# Computed substitution series for a nanobody against a P-II family nitrogen regulatory protein

The surface covered by this nanobody combines acidic side chains with greasy and sulfur-bearing ones, spread over neighbouring helices, strands and loops. It belongs to a nitrogen regulatory protein of the P-II family from Eubacteriales, possibly one domain of a longer chain. The labels below come from predicted interface scores, not measured affinities, and the structures are computed too.

Target sequence: MIHDDVPSCLEFLTIIAGRKLKASLIESLSAEGGRLITVMYGKGSVKTDYLRDMFGLVPEENKVVITCLLPCKKVDTVMDMLVSKFHFDKPNTGIAFTVPINITF

Starting nanobody sequence: QVKLQESGGGLVQPGGSLRLSCASSVPISSLFRVGWYRQAPGKQRELVAGIYRDGGTEYADSVKGRFTISRDDAKNTVFLQMNSLTTEDTAVYYCNAKDYTLGGRYDYWGQGTQVTVSS

In silico complex, binder last:
Amino acid sequence: MIHDDVPSCLEFLTIIAGRKLKASLIESLSAEGGRLITVMYGKGSVKTDYLRDMFGLVPEENKVVITCLLPCKKVDTVMDMLVSKFHFDKPNTGIAFTVPINITF
Amino acid sequence: QVKLQESGGGLVQPGGSLRLSCASSVPISSLFRVGWYRQAPGKQRELVAGIYRDGGTEYADSVKGRFTISRDDAKNTVFLQMNSLTTEDTAVYYCNAKDYTLGGRYDYWGQGTQVTVSS
Repeated sequence: MIHDDVPSCLEFLTIIAGRKLKASLIESLSAEGGRLITVMYGKGSVKTDYLRDMFGLVPEENKVVITCLLPCKKVDTVMDMLVSKFHFDKPNTGIAFTVPINITF
Repeated sequence: QVKLQESGGGLVQPGGSLRLSCASSVPISSLFRVGWYRQAPGKQRELVAGIYRDGGTEYADSVKGRFTISRDDAKNTVFLQMNSLTTEDTAVYYCNAKDYTLGGRYDYWGQGTQVTVSS
């Protein structure tokens, strides 16, 4: 529906972090309007030096992967919050990234 | 690594116009958003205008109707057309790019270009 209030620009957010951050991450994403929040649990099995060198992650810790959809105008707010509240700019905290969603159908 | 180079600043009389350019070392379409911030003496840096990779734009209230952001993807360049300038627009203008992809940095900044609006 053209009249529906569907965002014209969406980004797919992915967060990889220590499992103990799960509840606070979900709460914060929901508060910022994150939709379709999905949680996956896992343990890291990639080479330790690669993760530490590239992303500042500790590969041996239990991890959670959290994904959600964000309107483009909310992405800055969410990424800033991940830095200020969860310290994602520091090593051994977490990584976050977004990719565009192209809705052409 | 994204490198940004501003140009087009200078001295202009009130009511005049300037066009700023920001050349990017990577395609504009690969960046989440490219935009302009400004910082006047004694003030905090503030957003002026931004253009998202899908072409959507945003403007500070203080510049709406006077400033227009645009891009030329073939030239990897973003422009800020500034019309009806006042002394309150005097500042250093910085180009900024946001890149939230895996392996990107969140922020890239140019060195800034001075805009001075004075009689």

Residues are numbered sequentially along each chain shown, not by an antibody scheme.

In the starting model, CDR1 places binder F32 against target E11, C72 and V75, while binder R33 forms a salt bridge with target D76. In CDR2, Y52 packs on C72, R53 pairs with E11 and also packs on P100, and D54 rests on C9. In CDR3, Y100 packs on V75, M79 and T98, hydrogen-bonds to D76, and shares a backbone-backbone hydrogen bond with T98. L102 covers F55 and F97, and Y106 packs on M79 while its side chain hydrogen-bonds to the backbone of A96. Each mutant is compared with the incumbent, the best-scoring design at that point.

## 1. Mutant F32Y

The substitution F32Y, in CDR1, scores below the incumbent, so the starting design stays in place. F32 packs on target E11, C72 and V75. Y32 keeps all three contacts and adds a side-chain hydrogen bond to the backbone of C72. The contacts therefore do not explain the drop; an added hydrogen bond is no guarantee of a better prediction.

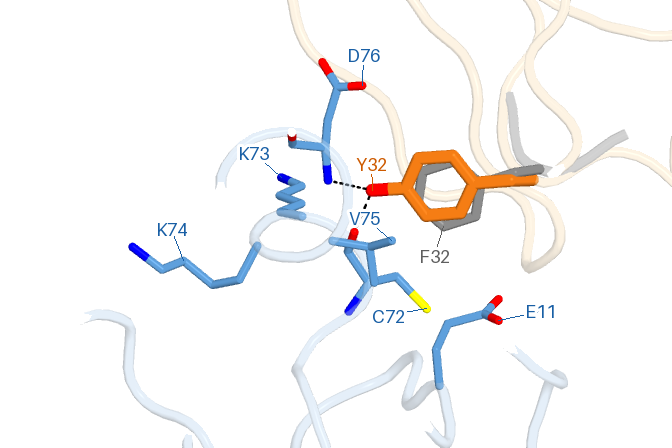
Close-up of F32Y, with the old side chain in gray, the new one in orange and target residues E11, C72, K73, K74, V75 and D76 in blue. Here and below, any dashes link polar atoms that lie close in one sampled model; some don't hold up in repeat predictions, and the text doesn't count them.

## 2. Mutant Y106I

Y106I, near the end of CDR3, is predicted to be deleterious, and the incumbent is unchanged. Y106 packs on target M79 and its side chain hydrogen-bonds to the backbone of A96. With I106, the model no longer settles on a reliable placement. Isoleucine is greasy enough to pack but its side chain cannot hydrogen-bond, which may be part of the cost.

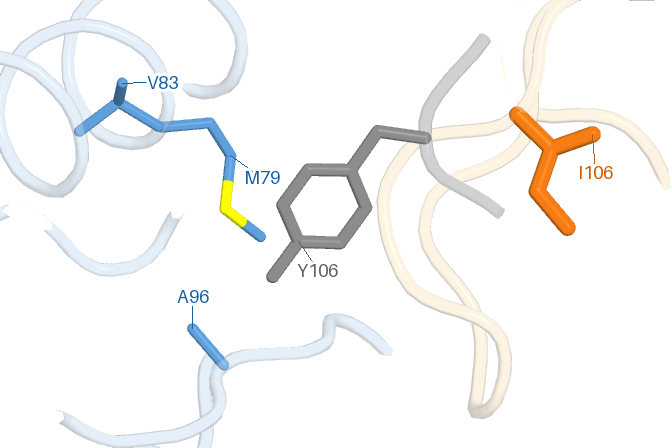
Close-up of Y106I beside target residues M79, V83 and A96.

## 3. Mutant T101Y

T101Y, at the middle of CDR3, is computed to be strongly unfavorable, scoring far below the incumbent, which is kept. T101 makes only light contact with target F97 and T98, so little is lost by removing it. Y101, however, leaves the model without a trustworthy binding pose. A plausible reading is that the much larger side chain is hard to accommodate here.

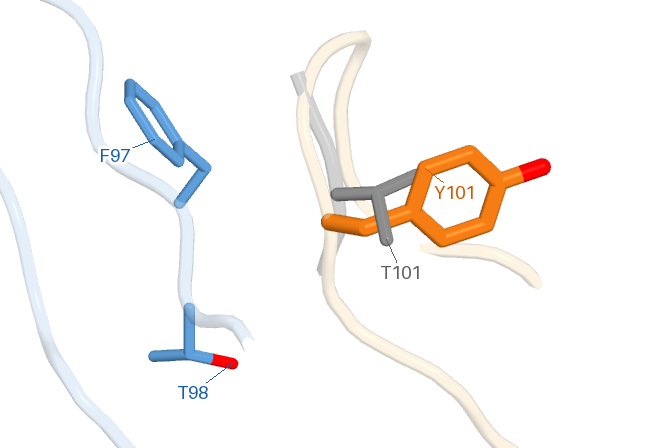
Close-up of T101Y beside target residues F97 and T98.

## 4. Mutant K98R

K98R, at the start of CDR3, scores above the incumbent and becomes the new one. K98 only grazes target D76, whereas R98 packs on it and forms a salt bridge. Elsewhere, binder G104 gains a backbone-backbone hydrogen bond with A96, and binder R105 gains a salt bridge with D80. Both lysine and arginine are positively charged, so charge alone does not separate them; arginine's larger, flatter charged group may engage the aspartate more fully.

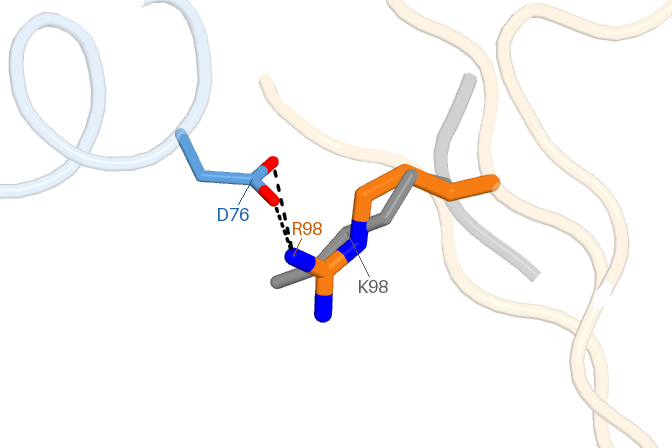
Close-up of K98R beside target residue D76.

## 5. Mutant D54G

D54G, in CDR2, is predicted to be beneficial and is carried forward alongside K98R. D54 packs on target C9, while G54 makes only slight contact with S8 and C9. The pose shifts: neighbouring R53 now hydrogen-bonds to both the side chain and the backbone of T98 and packs on V99. In exchange, Y100 no longer packs on T98, and G104 loses its backbone hydrogen bond with A96. The gain probably comes from the rearrangement around R53 rather than from glycine's own contacts.

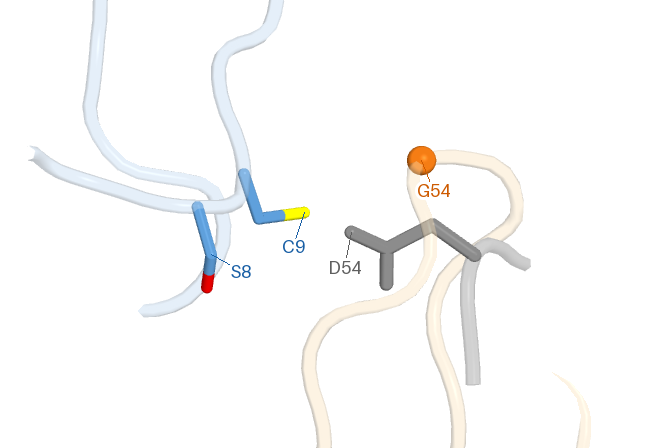
Close-up of D54G beside target residues S8 and C9.

## 6. Mutant Y52H

Y52H, in CDR2, is predicted to be neutral, and the incumbent remains. In the current pose Y52 packs on target C9, C72 and K73. H52 keeps C9 and C72 but gives up K73. Histidine is smaller yet still aromatic, which may be why the exchange costs so little.

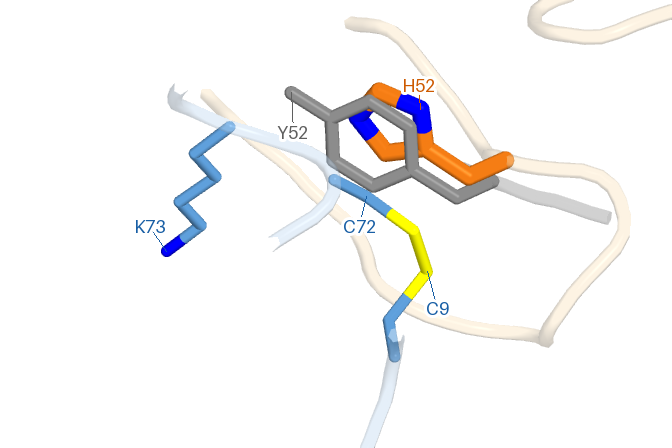
Close-up of Y52H beside target residues C9, C72 and K73.

## 7. Mutant Y52N

Y52N changes the same CDR2 position and scores far below the incumbent, which is retained. Y52 packs on target C9, C72 and K73; with N52 the model offers no dependable pose at all. Asparagine is small, polar and not aromatic, so it likely makes a poor substitute for a ring lying against this patch.

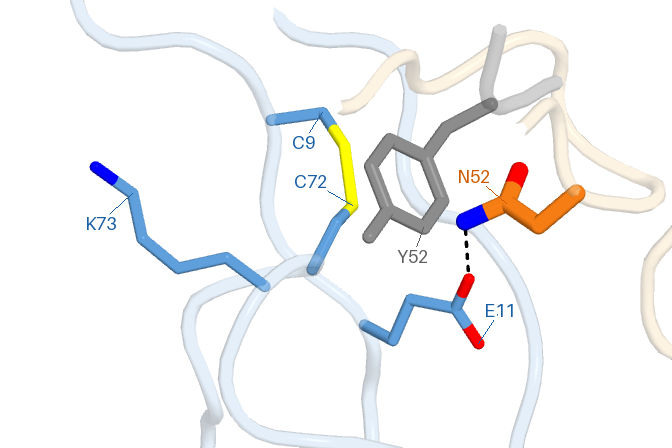
Close-up of Y52N beside target residues C9, E11, C72 and K73.

## 8. Mutant L102G

L102G, in CDR3, scores level with the incumbent and is not adopted. L102 packs on target F55 and F97, and G102 has no lasting contact with the target. The pose shifts, however: Y100 packs on T98 again, and G104 recovers its backbone-backbone hydrogen bond with A96. These gains may offset the lost greasy packing, so the neutral result does not show that the leucine was idle.

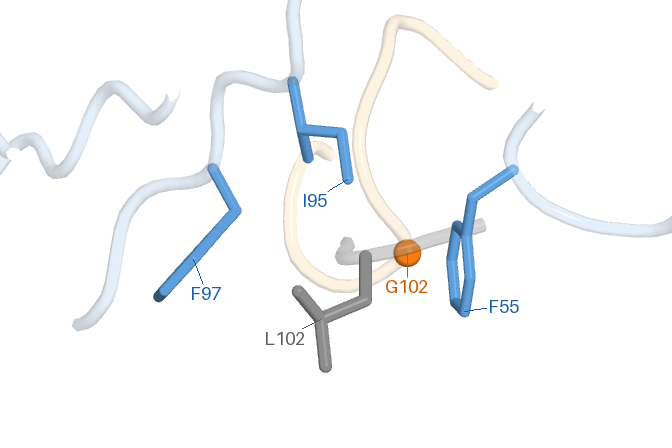
Close-up of L102G beside target residues F55, I95 and F97.

## 9. Mutant G103A, G104I

The paired substitutions G103A and G104I, both in CDR3, score above the incumbent and are carried forward with K98R and D54G. Neither glycine has a lasting target contact. A103 lightly touches target M79, V83, F88 and A96, and I104 packs on D89. With the shift in pose, L102 exchanges F97 for I95, R53 no longer packs on V99, and Y100 loses its backbone hydrogen bond with T98. Added side-chain bulk in a bare stretch of the loop may help, but the two changes arrive together and their shares cannot be separated.

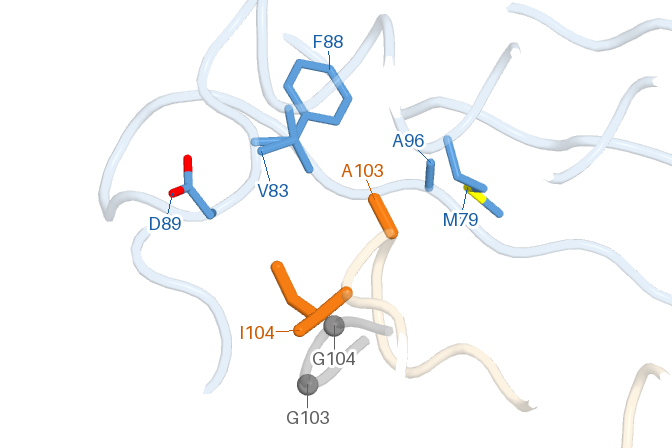
Close-up of G103A and G104I, with the old binder laid onto the new pose, beside target residues M79, V83, F88, D89 and A96.

## 10. Mutant Y52H, in the current background

Y52H, now placed in the updated design, is again predicted to be neutral, and the incumbent holds. Y52 still packs on target C9, C72 and K73, and H52 still keeps only the first two. The matching result in two backgrounds suggests that contact with K73 contributes little to the score here.

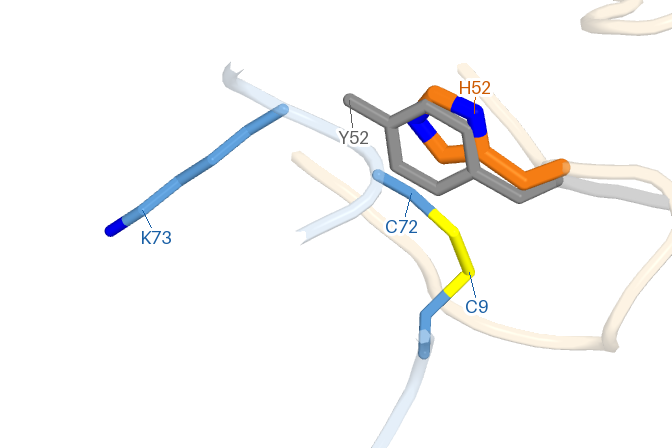
Close-up of Y52H in the updated design beside target residues C9, C72 and K73.

## 11. Mutant G56H, R98F

G56H in CDR2 and R98F in CDR3, made together, are computed to be unfavorable, and the incumbent stays. G56 barely contacts target C9; H56 packs on S8 and C9, and its side chain hydrogen-bonds to the backbone of S8. R98 has a salt bridge with D76, while F98 finds no lasting contact. Binder E58 gains a salt bridge with K73, but R33 loses its pairing with D76, R105 loses D80, and Y52 no longer packs on K73. Loss of charge pairing with the target's acids is a likely contributor, though the pair does not reveal which substitution does the harm.

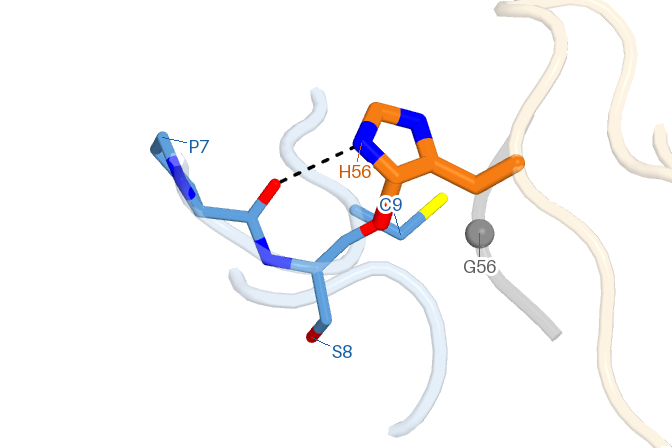
Close-up of G56H beside target residues P7, S8 and C9.

## 12. Mutant G56P

G56P, in CDR2, scores below the incumbent and is set aside. G56 touches target C9 only lightly, whereas P56 packs on both S8 and C9, and A103 gains packing on F88. Against this, R33 loses its salt bridge with D76, and Y52 no longer packs on C9. Proline is more rigid than glycine, so it may disturb the loop enough to outweigh its own new contacts.

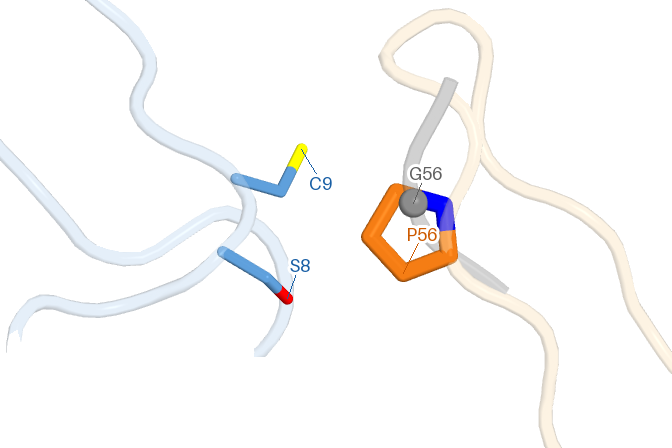
Close-up of G56P beside target residues S8 and C9.

## 13. Mutant E58W

E58W, at the edge of CDR2, is predicted to be neutral, leaving the incumbent as it was. E58 only brushes target K73, and W58 has no lasting contact. Y52 also stops packing on K73. Little was at stake in the original contact, which fits the flat outcome: a large aromatic ring adds nothing if it does not reach the target.

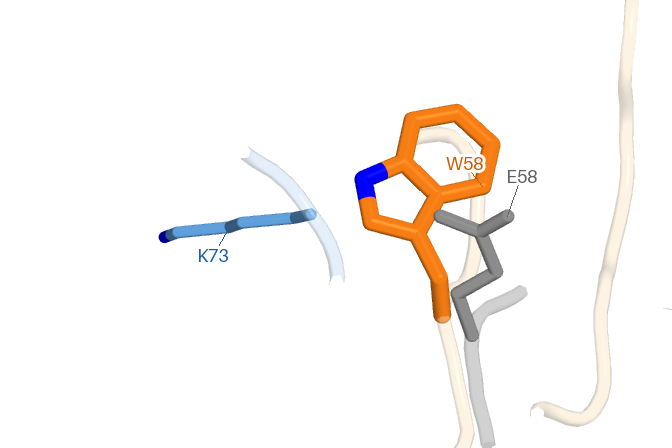
Close-up of E58W beside target residue K73.

## 14. Mutant F32W

F32W, in CDR1, scores about the same as the incumbent, which is kept. F32 packs on target E11 and V75. W32 packs on C72, V75 and D76, and its side chain hydrogen-bonds to the backbone of C72. Meanwhile R33 loses its salt bridge with D76, and Y100 exchanges its hydrogen bond to D76 for one to D80 and stops packing on V75. The new contacts of the larger ring may roughly balance these losses.

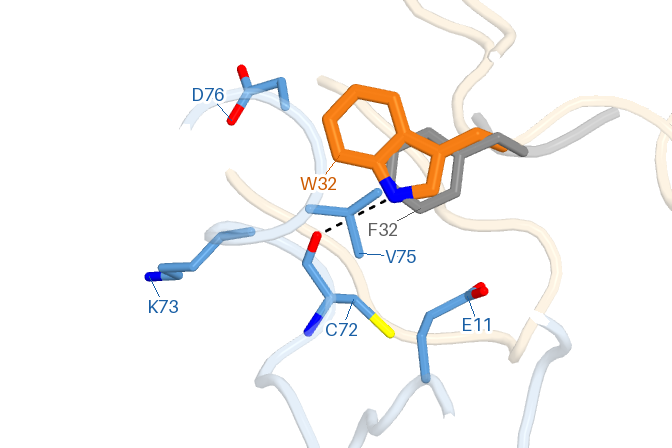
Close-up of F32W beside target residues E11, C72, K73, V75 and D76.

## 15. Mutant F32Y, R105H

F32Y in CDR1 and R105H in CDR3, tested together, are predicted to be neutral, and the incumbent remains. Y32 gives up packing on target E11, keeps V75, and gains packing on D76 and a side-chain hydrogen bond to the backbone of C72. R105 has a salt bridge with D80, which H105 barely touches. Histidine is often uncharged near neutral pH, so weaker pairing is unsurprising, but the joint result cannot show whether one change masks the other.

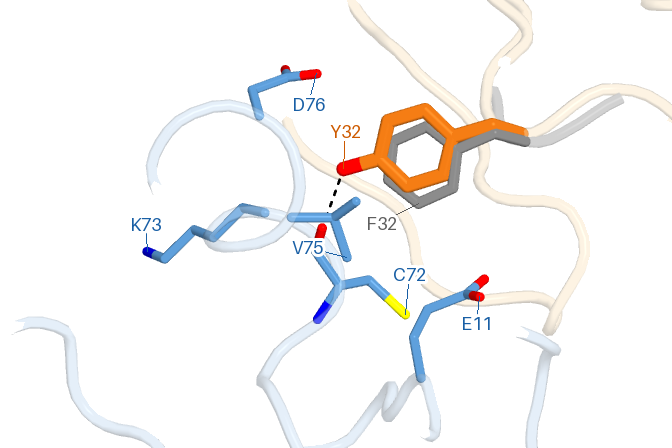
Close-up of F32Y in the updated design beside target residues E11, C72, K73, V75 and D76.

## 16. Mutant Y100K

Y100K, in CDR3, is computed to be strongly unfavorable, falling far below the incumbent, which stays. Y100 packs on target V75, D76 and M79 and hydrogen-bonds to D76. K100 yields no convincing pose. Lysine's positive charge might seem suited to D76, but it brings no aromatic ring to cover V75 and M79, a likely reason for the failure.

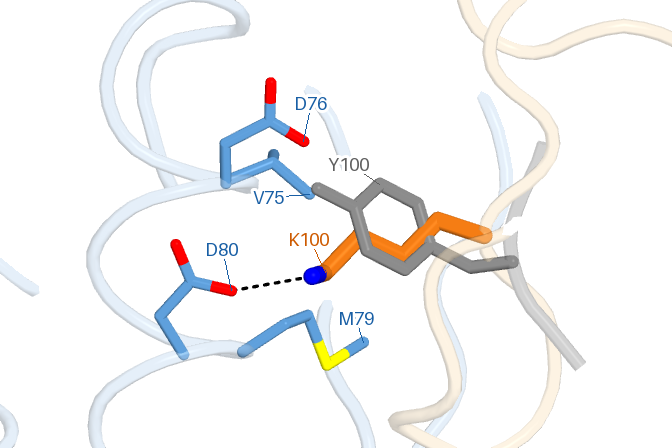
Close-up of Y100K beside target residues V75, D76, M79 and D80.

## 17. Mutant Y52F

Y52F, in CDR2, is predicted to be neutral and does not displace the incumbent. F52 packs on target C9, C72 and K73 exactly as Y52 does. The tyrosine hydroxyl therefore appears dispensable, while the ring is preserved.

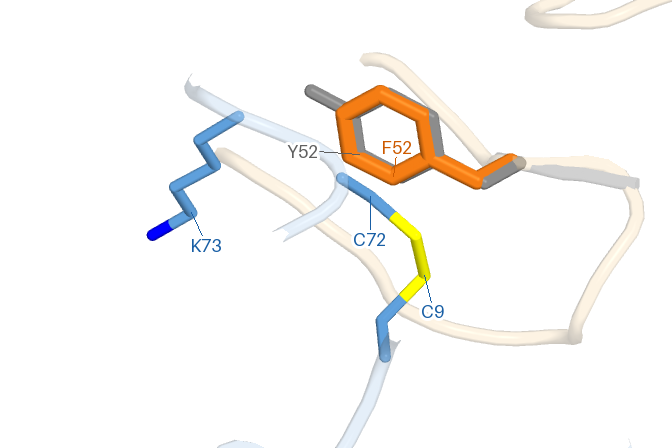
Close-up of Y52F beside target residues C9, C72 and K73.

## The best-scoring design

The overall best is the mutant from section 9, which carries D54G, K98R, G103A and G104I. It is predicted to be far better than the starting design, with a confidently modelled interface.

Final nanobody sequence: QVKLQESGGGLVQPGGSLRLSCASSVPISSLFRVGWYRQAPGKQRELVAGIYRGGGTEYADSVKGRFTISRDDAKNTVFLQMNSLTTEDTAVYYCNARDYTLAIRYDYWGQGTQVTVSS

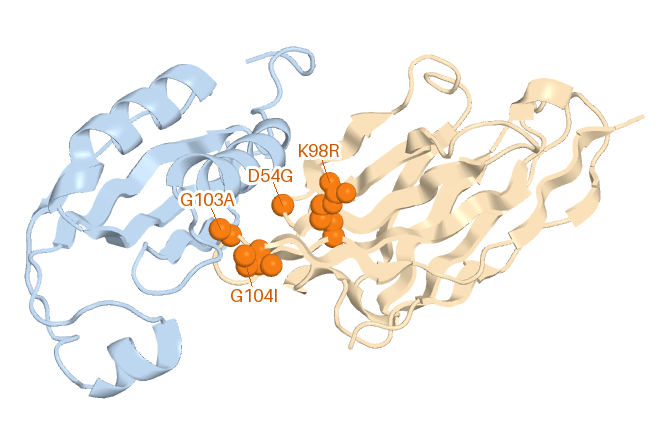
The whole final complex, with the target in pale blue, the binder in pale orange, and the side chains that differ from the start as orange spheres.

## What this target wants from a binder

The predictions favor positive charge facing the target's acids. In the final model, binder R33 and R98 both pair with D76, R53 pairs with E11, and R105 pairs with D80. Arginine outscores lysine at position 98. R33 and R53 were never substituted, and R105H was neutral only alongside F32Y, so the weight of each remains uncertain.

Aromatic side chains suit the patch around C9, C72, V75 and M79. Position 52 tolerates tyrosine, phenylalanine or histidine, but not asparagine. Y100 is best kept, since lysine there is predicted to be severely damaging. At position 32, phenylalanine is the safe choice: tryptophan is neutral, and tyrosine is unfavorable alone in the starting design but neutral alongside R105H later. Y106 also looks worth keeping, though it was tested only in the starting design.

Small residues suit parts of the loops. Glycine is favored at position 54 over aspartate, and at position 56 over proline; histidine at 56 was tried only with R98F. Threonine at 101 should not become tyrosine. The alanine and isoleucine at 103 and 104 are favored as a pair, with no evidence for either alone. Above all, new contacts at a substituted residue do not ensure a better score, especially when neighbouring contacts are lost.